The target is a GntR family transcriptional regulator from Streptomyces.

Target sequence: MPEPARVRIEKAVRQRLRDGTYAPGMRLPSEIAFAREFGVSAARIREALLPLKEDGTLYTLGSRGTYVADPGNPRPGEPGSRRNRLDQSLRQRLDDHTYRPLTWLPSLRALAEEFGTSRTTVHTACVALEGEKLLRIVNGVGTFVIHPQKPSARPRAELMPRRSVRGPQQTT

Starting binder: DDFYEIMAELYEANPDRYDEIDDYMDEHGGIDSALWRELSNAIINLMARYKSDSGVSAEEVREEFDEILDAILAAIQ

This is the structural model for those sequences.
Amino acid sequence: MPEPARVRIEKAVRQRLRDGTYAPGMRLPSEIAFAREFGVSAARIREALLPLKEDGTLYTLGSRGTYVADPGNPRPGEPGSRRNRLDQSLRQRLDDHTYRPLTWLPSLRALAEEFGTSRTTVHTACVALEGEKLLRIVNGVGTFVIHPQKPSARPRAELMPRRSVRGPQQTT
Amino acid sequence: DDFYEIMAELYEANPDRYDEIDDYMDEHGGIDSALWRELSNAIINLMARYKSDSGVSAEEVREEFDEILDAILAAIQ
């Protein structure tokens, strides 16, 4: 059974994103060009790309076209580009445990220096992440990592507990 | 202001405990939110006391932090 065109087109575009055909920051072909390539209407192309726009992989700049998101180097004039770059970097570091749960972030000053921005801008980004329960800002102390973003599907039943590998107190 | 030095020492002293916590989080997608909040508050309050002029010593911080990590590891059993 053939897949719906919408699904086939989305898979093709995601594959091109994975293999680097569409690099971060790149402008995608027009909807008309995609429609010609896939033999469908432009409306069908818009439907196929919608999930990629909704998850933040792609974005539209007014009438100028659709672009691949580049959180490390947002396009000038992109809405929230400086703030979005900071937010995306902090989220990436929380997600990959560069900032581990139960640890403290670098200071607001250190983060501001790293990202070339103000402490106020960093604080505002942290407030947004605190509202999502990823961080806890503790005035006068620091910013604490309290909740990982992603559930894991990996089974762990056979790995626990590491600390009870010995039980010397179990003397009979 | 030895805050970051103490935190680095505590992390370096406990690599296996942090790895176990990370592994648990990867497998289960988190911990019970009420329990997580209680244990997180214990760490936050400890460090807040250390950073204030309350007189909590670095040695007391190390000892209490060790007990908090043990409680976390017991809770994720």
């Amino acid at each position: 059974m053939p897949e719906p065109a919408r699904v086939r087109i989305e898979k093709a575009v995601r594959q091109r994103l994975r293999d680097g055909t569409y690099a971060p920051g790149m402008r995608l072909p027009s909807e008309i060009a995609f429609a010609r390539e896939f033999g469908v209407s432009a409306a069908r192309i818009r439907e196929a790309l919608l999930p990629l726009k909704e998850d933040g992989t792609l974005y539209t700049l007014g009438s100028r076209g659709t672009y691949v998101a580049d959180p490390g180097n947002p396009r000038p004039g992109e809405p929230g580009s400086r703030r979005n770059r900071l937010d995306q970097s902090l989220r990436q570091r929380l997600d990959d445990h560069t900032y581990r749960p139960l640890t403290w972030l670098p200071s607001l000053r250190a983060l501001a220096e790293e990202f070339g921005t103000s402490r106020t801008t960093v604080h505002t980004a942290c407030v947004a992440l605190e509202g999502e329960k990823l961080l806890r800002i503790v005035n006068g102390v620091g910013t604490f990592v309290i909740h990982p973003q992603k559930p894991s599907a990996r089974p762990r039943a056979e790995l626990m507990p590491r600390r009870s590998v010995r039980g010397p107190q179990q003397t009979t | 202001d030895d805050f970051y030095e103490i935190m680095a020492e505590l992390y370096e002293a406990n690599p296996d405990r942090y790895d176990e916590i990370d592994d648990y989080m990867d497998e289960h997608g988190g911990i019970d939110s009420a329990l997580w909040r209680e244990l997180s508050n214990a760490i936050i309050n400890l460090m807040a006391r250390y950073k204030s002029d309350s007189g909590v010593s670095a040695e007391e911080v190390r000892e209490e932090f060790d007990e908090i990590l043990d409680a976390i590891l017991a809770a994720i059993q």

All structures and effects on binding described here are computed predictions, presumably reasonable but not measured.

## Design 1

Together, D19Q, D26N and I44F were predicted to weaken binding sharply, so the starting binder remained the template. Asp19 had formed a salt bridge with the target's Arg100, and Ile44 had nestled among its Trp104, Arg136, Val138 and Phe144. The variant could not be placed reliably; lost charge or a crowding ring may explain why.

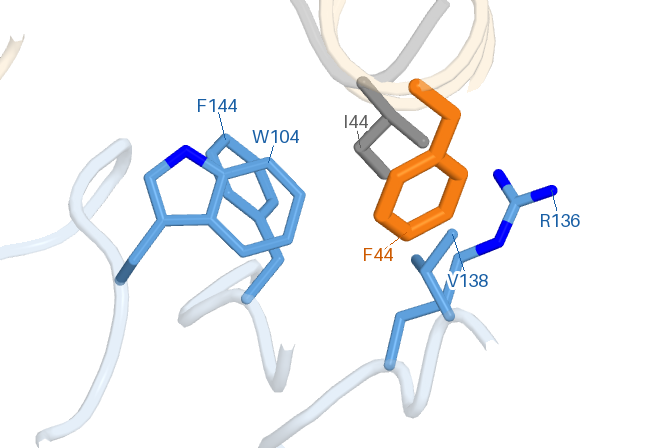
I44F beside target Trp104, Arg136, Val138 and Phe144, with the old side chain gray, the new one orange and target residues blue. The close-ups each come from a single predicted structure, whose polar contacts are dashed; the text follows the consensus of the predictions, so the two can differ.

## Design 2

S33E with N41D was predicted to strengthen binding, and this became the template. On binder helix 2, Glu33 gained a salt bridge to the target's Lys133, while Asp41 replaced a hydrogen bond to its Arg136 with another salt bridge. The pose shifted, and matching these two positive charges probably helped.

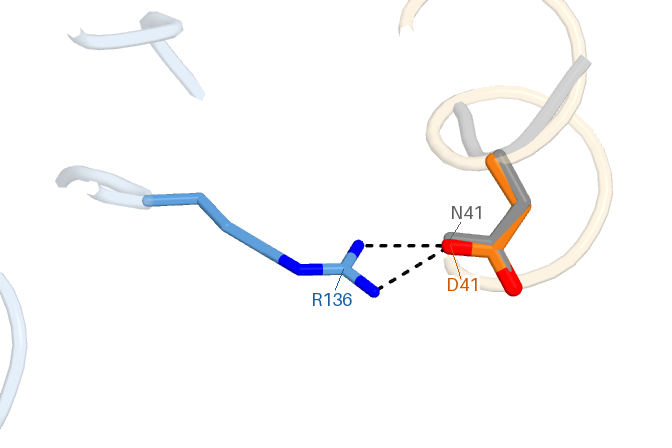
N41D beside target Arg136.

## Design 3

Predicted binding fell steeply with Y18H, I43G and K51R, which were dropped. Tyr18 had lain against the target's Leu102 and Thr103, Ile43 against its Leu102 and Phe144, and Lys51 against its Gly140 and Val141. No dependable pose emerged. Glycine removes packing and destabilizes helices, making it a plausible contributor.

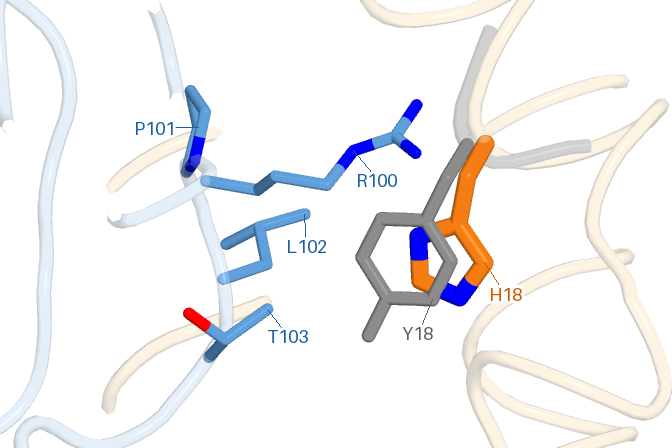
Y18H near target Arg100, Leu102 and Thr103.

## Design 4

Y4E and R37E weakened predicted binding and were not kept. Tyr4, on binder helix 1, had rested on the target's Pro106 and Ser107; glutamate held no contact, and the pose moved. Position 37 made no lasting contact either way, so the blame could not be assigned.

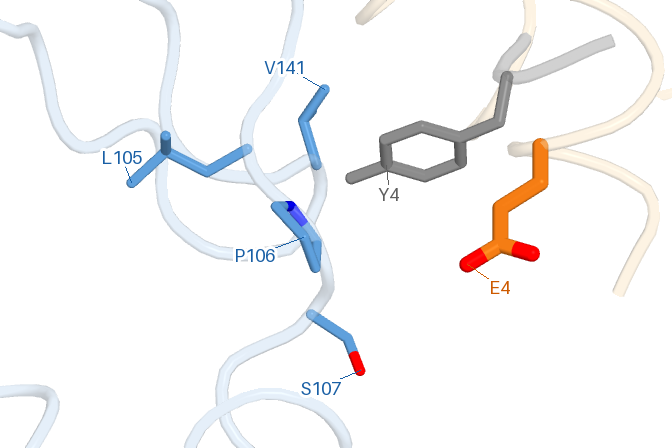
Y4E near target Pro106 and Ser107.

## Design 5

The combination F3Y, D22L and E63S was predicted to weaken binding, leaving the template unchanged. Its placement was uncertain. Leucine could not reproduce Asp22's hydrogen bond to target His97 or salt bridge to target Arg100, a likely cost. Phe3 had also packed against the target's Trp104 and Val141, whereas Glu63 lay outside the interface.

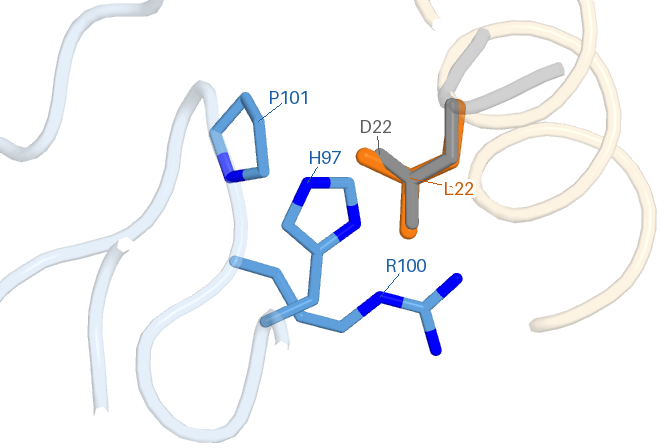
D22L near target His97 and Arg100.

## Design 6

Y11W, E38L and D41E were set aside after predicted binding weakened. Tyr11 had contacted the target's Thr103 and hydrogen-bonded to its Trp104 backbone, and Asp41 had paired with its Arg136. Perhaps the larger ring or longer acid fitted poorly, but no trustworthy pose was available to tell.

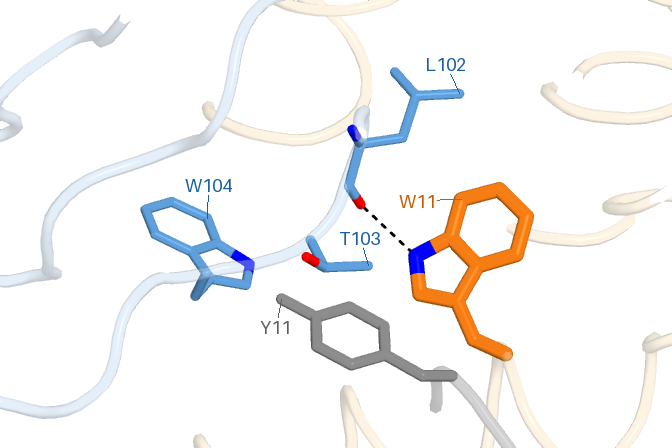
Y11W near target Thr103 and Trp104.

## Design 7

With Y4E, M7K and I72V, predicted binding strengthened, and all three entered the template. Lys7 kept methionine's packing on target Trp104 and added a hydrogen bond to the target's Val141 backbone, which suits a long chain with a polar tip. Val72, on helix 3, packed more closely on target Leu102. These gains perhaps offset Tyr4's lost packing and Lys51's lost contacts with Val141.

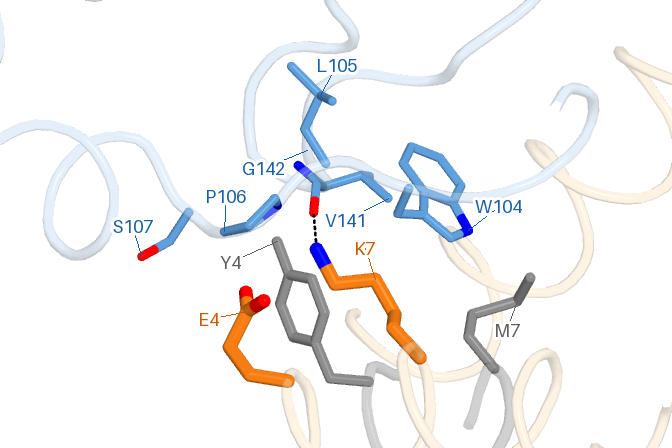
Y4E and M7K near target Trp104, Pro106, Ser107 and Val141.

## Design 8

E4R plus Y18R was predicted to weaken binding greatly and was discarded. The pose became unreliable. Glu4 had only grazed the target, whereas Tyr18 had packed on its Leu102 and Thr103 and hydrogen-bonded to its Leu102 backbone. Losing that ring, and placing a positive charge near target Arg100, seemed the likelier problem.

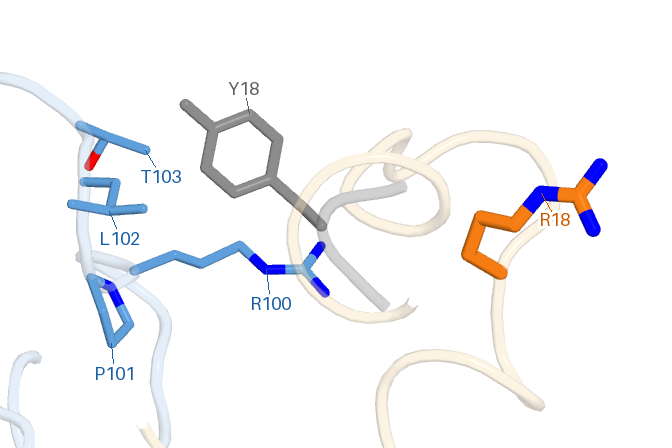
Y18R near target Arg100, Leu102 and Thr103.

## Design 9

Y18A and I21L gave weaker predicted binding, and the template stood. Ala18 merely brushed target Arg100, giving up tyrosine's packing and hydrogen bonds, while position 21 remained marginal. Binder Asp22 also lost hold of target His97, suggesting that Tyr18 helped seat this stretch of helix.

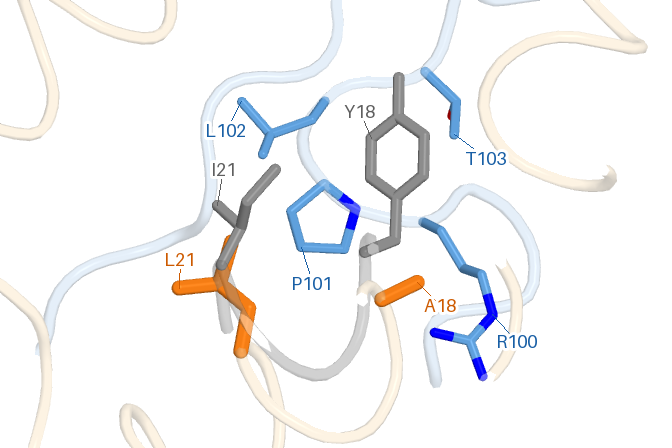
Y18A and I21L near target Arg100, Pro101 and Leu102.

## Design 10

A large loss in predicted binding followed I44K, A48E and K51W, so none was retained. No credible pose was found. Positions 48 and 51 had been peripheral, but Ile44 had occupied the largely hydrophobic patch at target Trp104, Val138 and Phe144. Lysine would probably be unwelcome there, especially beside target Arg136.

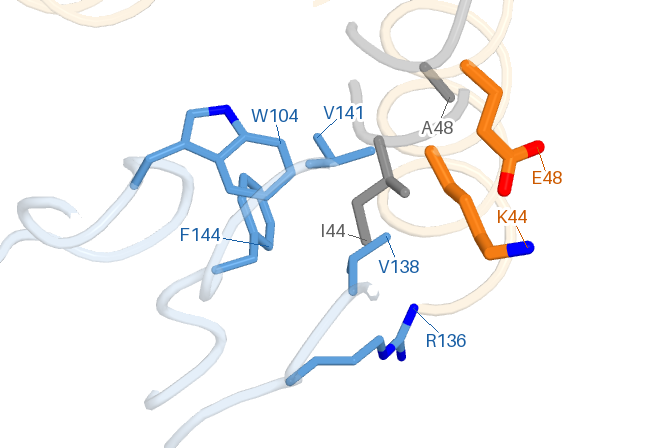
I44K and A48E near target Trp104, Arg136, Val138, Val141 and Phe144.

## Design 11

K7A and D22N were predicted to weaken binding severely and were rejected. The complex was poorly defined. Alanine is too short for Lys7's contacts with target Trp104 and Val141, and asparagine lacks the charge for Asp22's salt bridge to target Arg100. Either loss could have mattered.

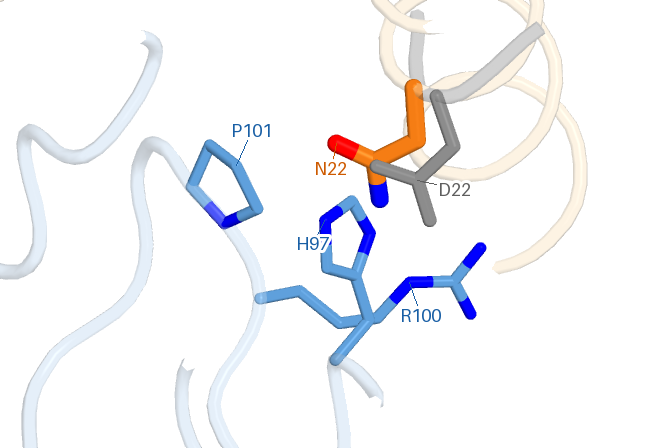
D22N near target His97 and Arg100.

## Design 12

E4D with A8E strengthened predicted binding and supplied the next template. Neither new side chain on helix 1 held a contact with the target. The pose shifted and binder Met25 left target Pro101, so the contacts did not explain the gain.

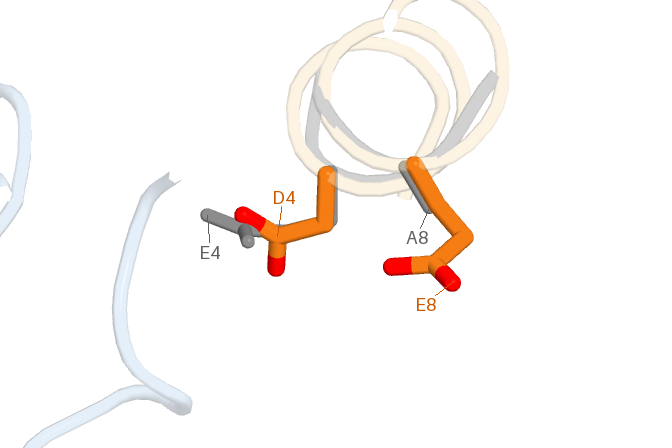
E4D and A8E, with no target residue close enough to draw.

## Design 13

Binding was predicted to weaken with D32S and A48L, which were not adopted. Leu48 added packing on the target's Val138 and Val141, while Ser32, in a binder loop, lost aspartate's faint contact with target Arg156. Extra hydrophobic contact did not ensure improvement, and the cause remained unclear.

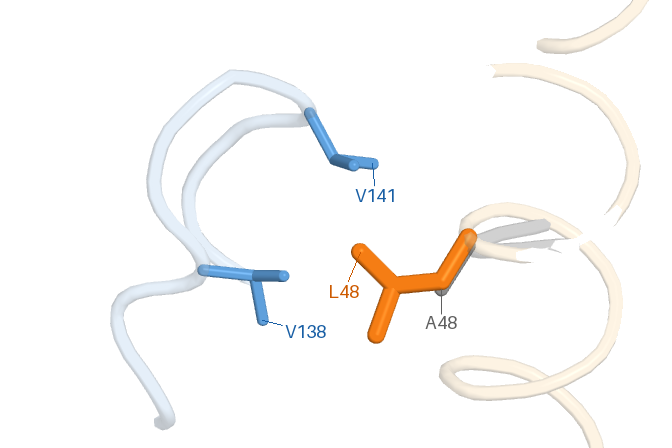
A48L beside target Val138 and Val141.

## Design 14

P15R and D26R were predicted to strengthen binding, and both joined the template. Where Asp26 had scarcely reached target His97, the longer Arg26 packed against it and hydrogen-bonded to the target's Asp96 backbone. Arg15 only skimmed target Arg100, though replacing proline may also have steadied helix 1.

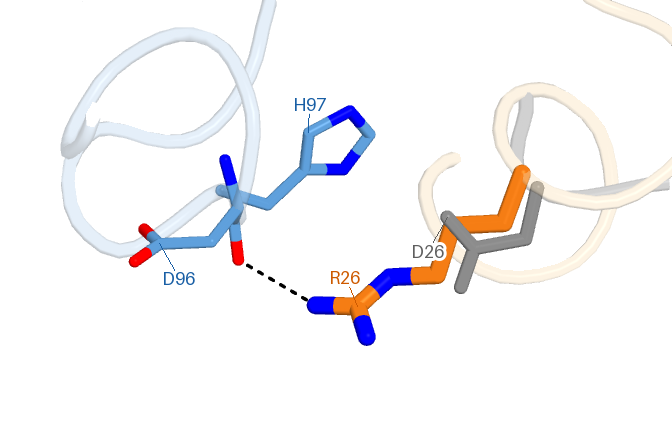
D26R beside target Asp96 and His97.

## Design 15

Y11M and I43L lowered predicted binding and went no further. Met11 packed on the target's Thr103 and Trp104 but lacked the hydrogen bond Tyr11 had by then formed with its Arg100. Leu43 kept isoleucine's partners, while binder Glu33 lost its salt bridge to target Lys133. The missing polar contacts may account for the decline.

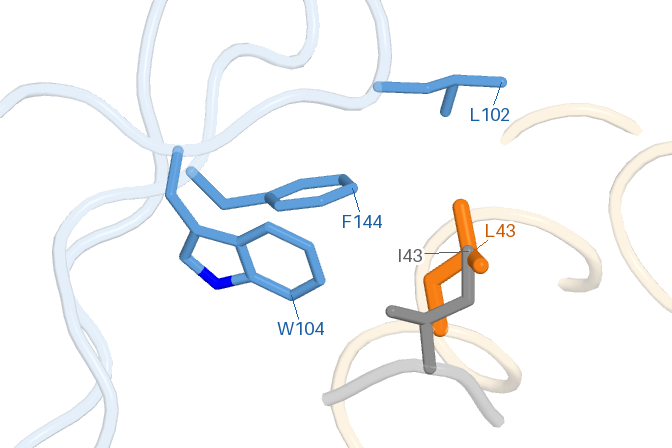
I43L near target Leu102, Trp104 and Phe144.

## Design 16

For D4E and R37E, the prediction was weaker binding, so the template was retained. Glu4 grazed target Val141, Glu37 lost arginine's slight contact with target Arg136, and binder Arg26 released target Asp96 and His97. R37E had now appeared in two weakened designs, though never alone.

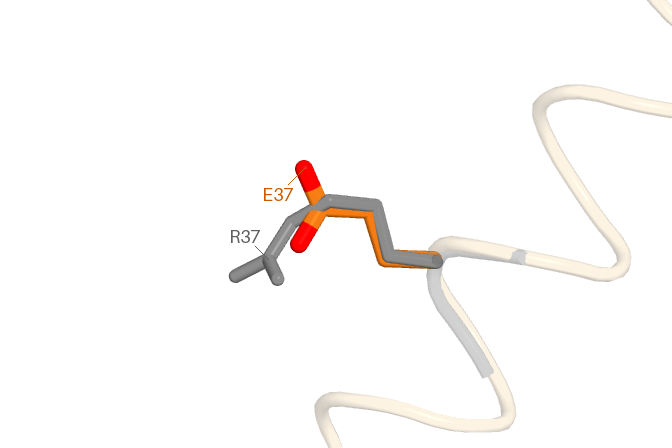
R37E, with no target residue close enough to draw.

## Design 17

Y11M, S40A and F65W were predicted to weaken binding substantially and were abandoned. Ala40 packed on target Ile146, but the pose shifted: Met11 lost contact, and binder Lys7 and Asp22 lost their hydrogen bonds to target Val141 and His97. Trp65 stayed clear of the target and may have disturbed the binder's own packing.

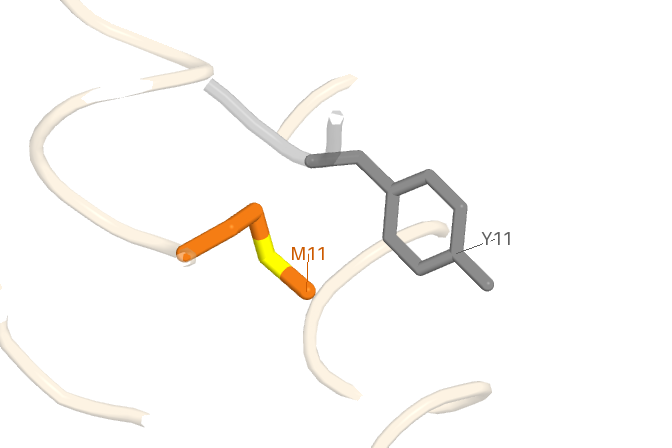
Y11M, with no target residue close enough to draw.

## The final design and what the target favors

Design 14 was the best overall, with a confidently modelled interface and far stronger predicted binding than the start. It carried Y4D, M7K, A8E, P15R, D26R, S33E, N41D and I72V.

Final binder: DDFDEIKEELYEANRDRYDEIDDYMREHGGIDEALWRELSDAIINLMARYKSDSGVSAEEVREEFDEILDAVLAAIQ

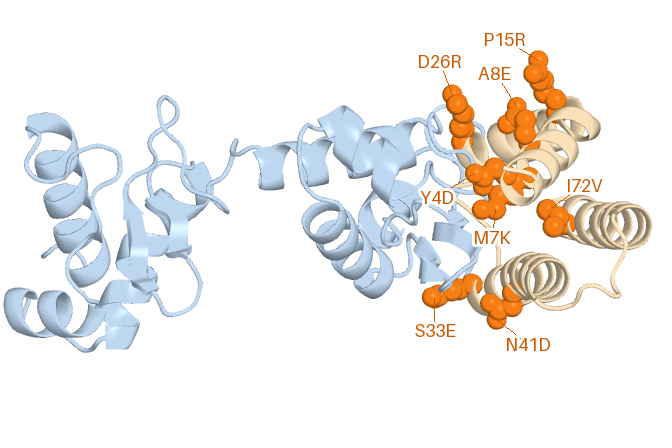
The final complex, with the target pale blue, the binder pale orange and side chains changed from the start as orange spheres.

The predictions favor a hydrophobic center: binder Trp36, Ile43, Ile44, Met47 and Val72 covering the target's Leu102, Trp104, Val138 and Phe144. Beside it, they favor tyrosines at binder positions 11 and 18, which both pack and hydrogen-bond along target residues 100 to 103.

Around that center, the favored binder offers acids to the target's basic residues: Asp19 and Asp22 to Arg100, Glu33 to Lys133, and Asp41 to Arg136. Long, basic Lys7 and Arg26 pack on target Trp104 and His97 while reaching the target's backbone.

The predictions argue against replacing either tyrosine, neutralizing Asp19 or Asp22, shortening Lys7, or putting glycine at 43 or a ring or charge at 44. Because every design combined edits, these preferences remain inferences about individual positions.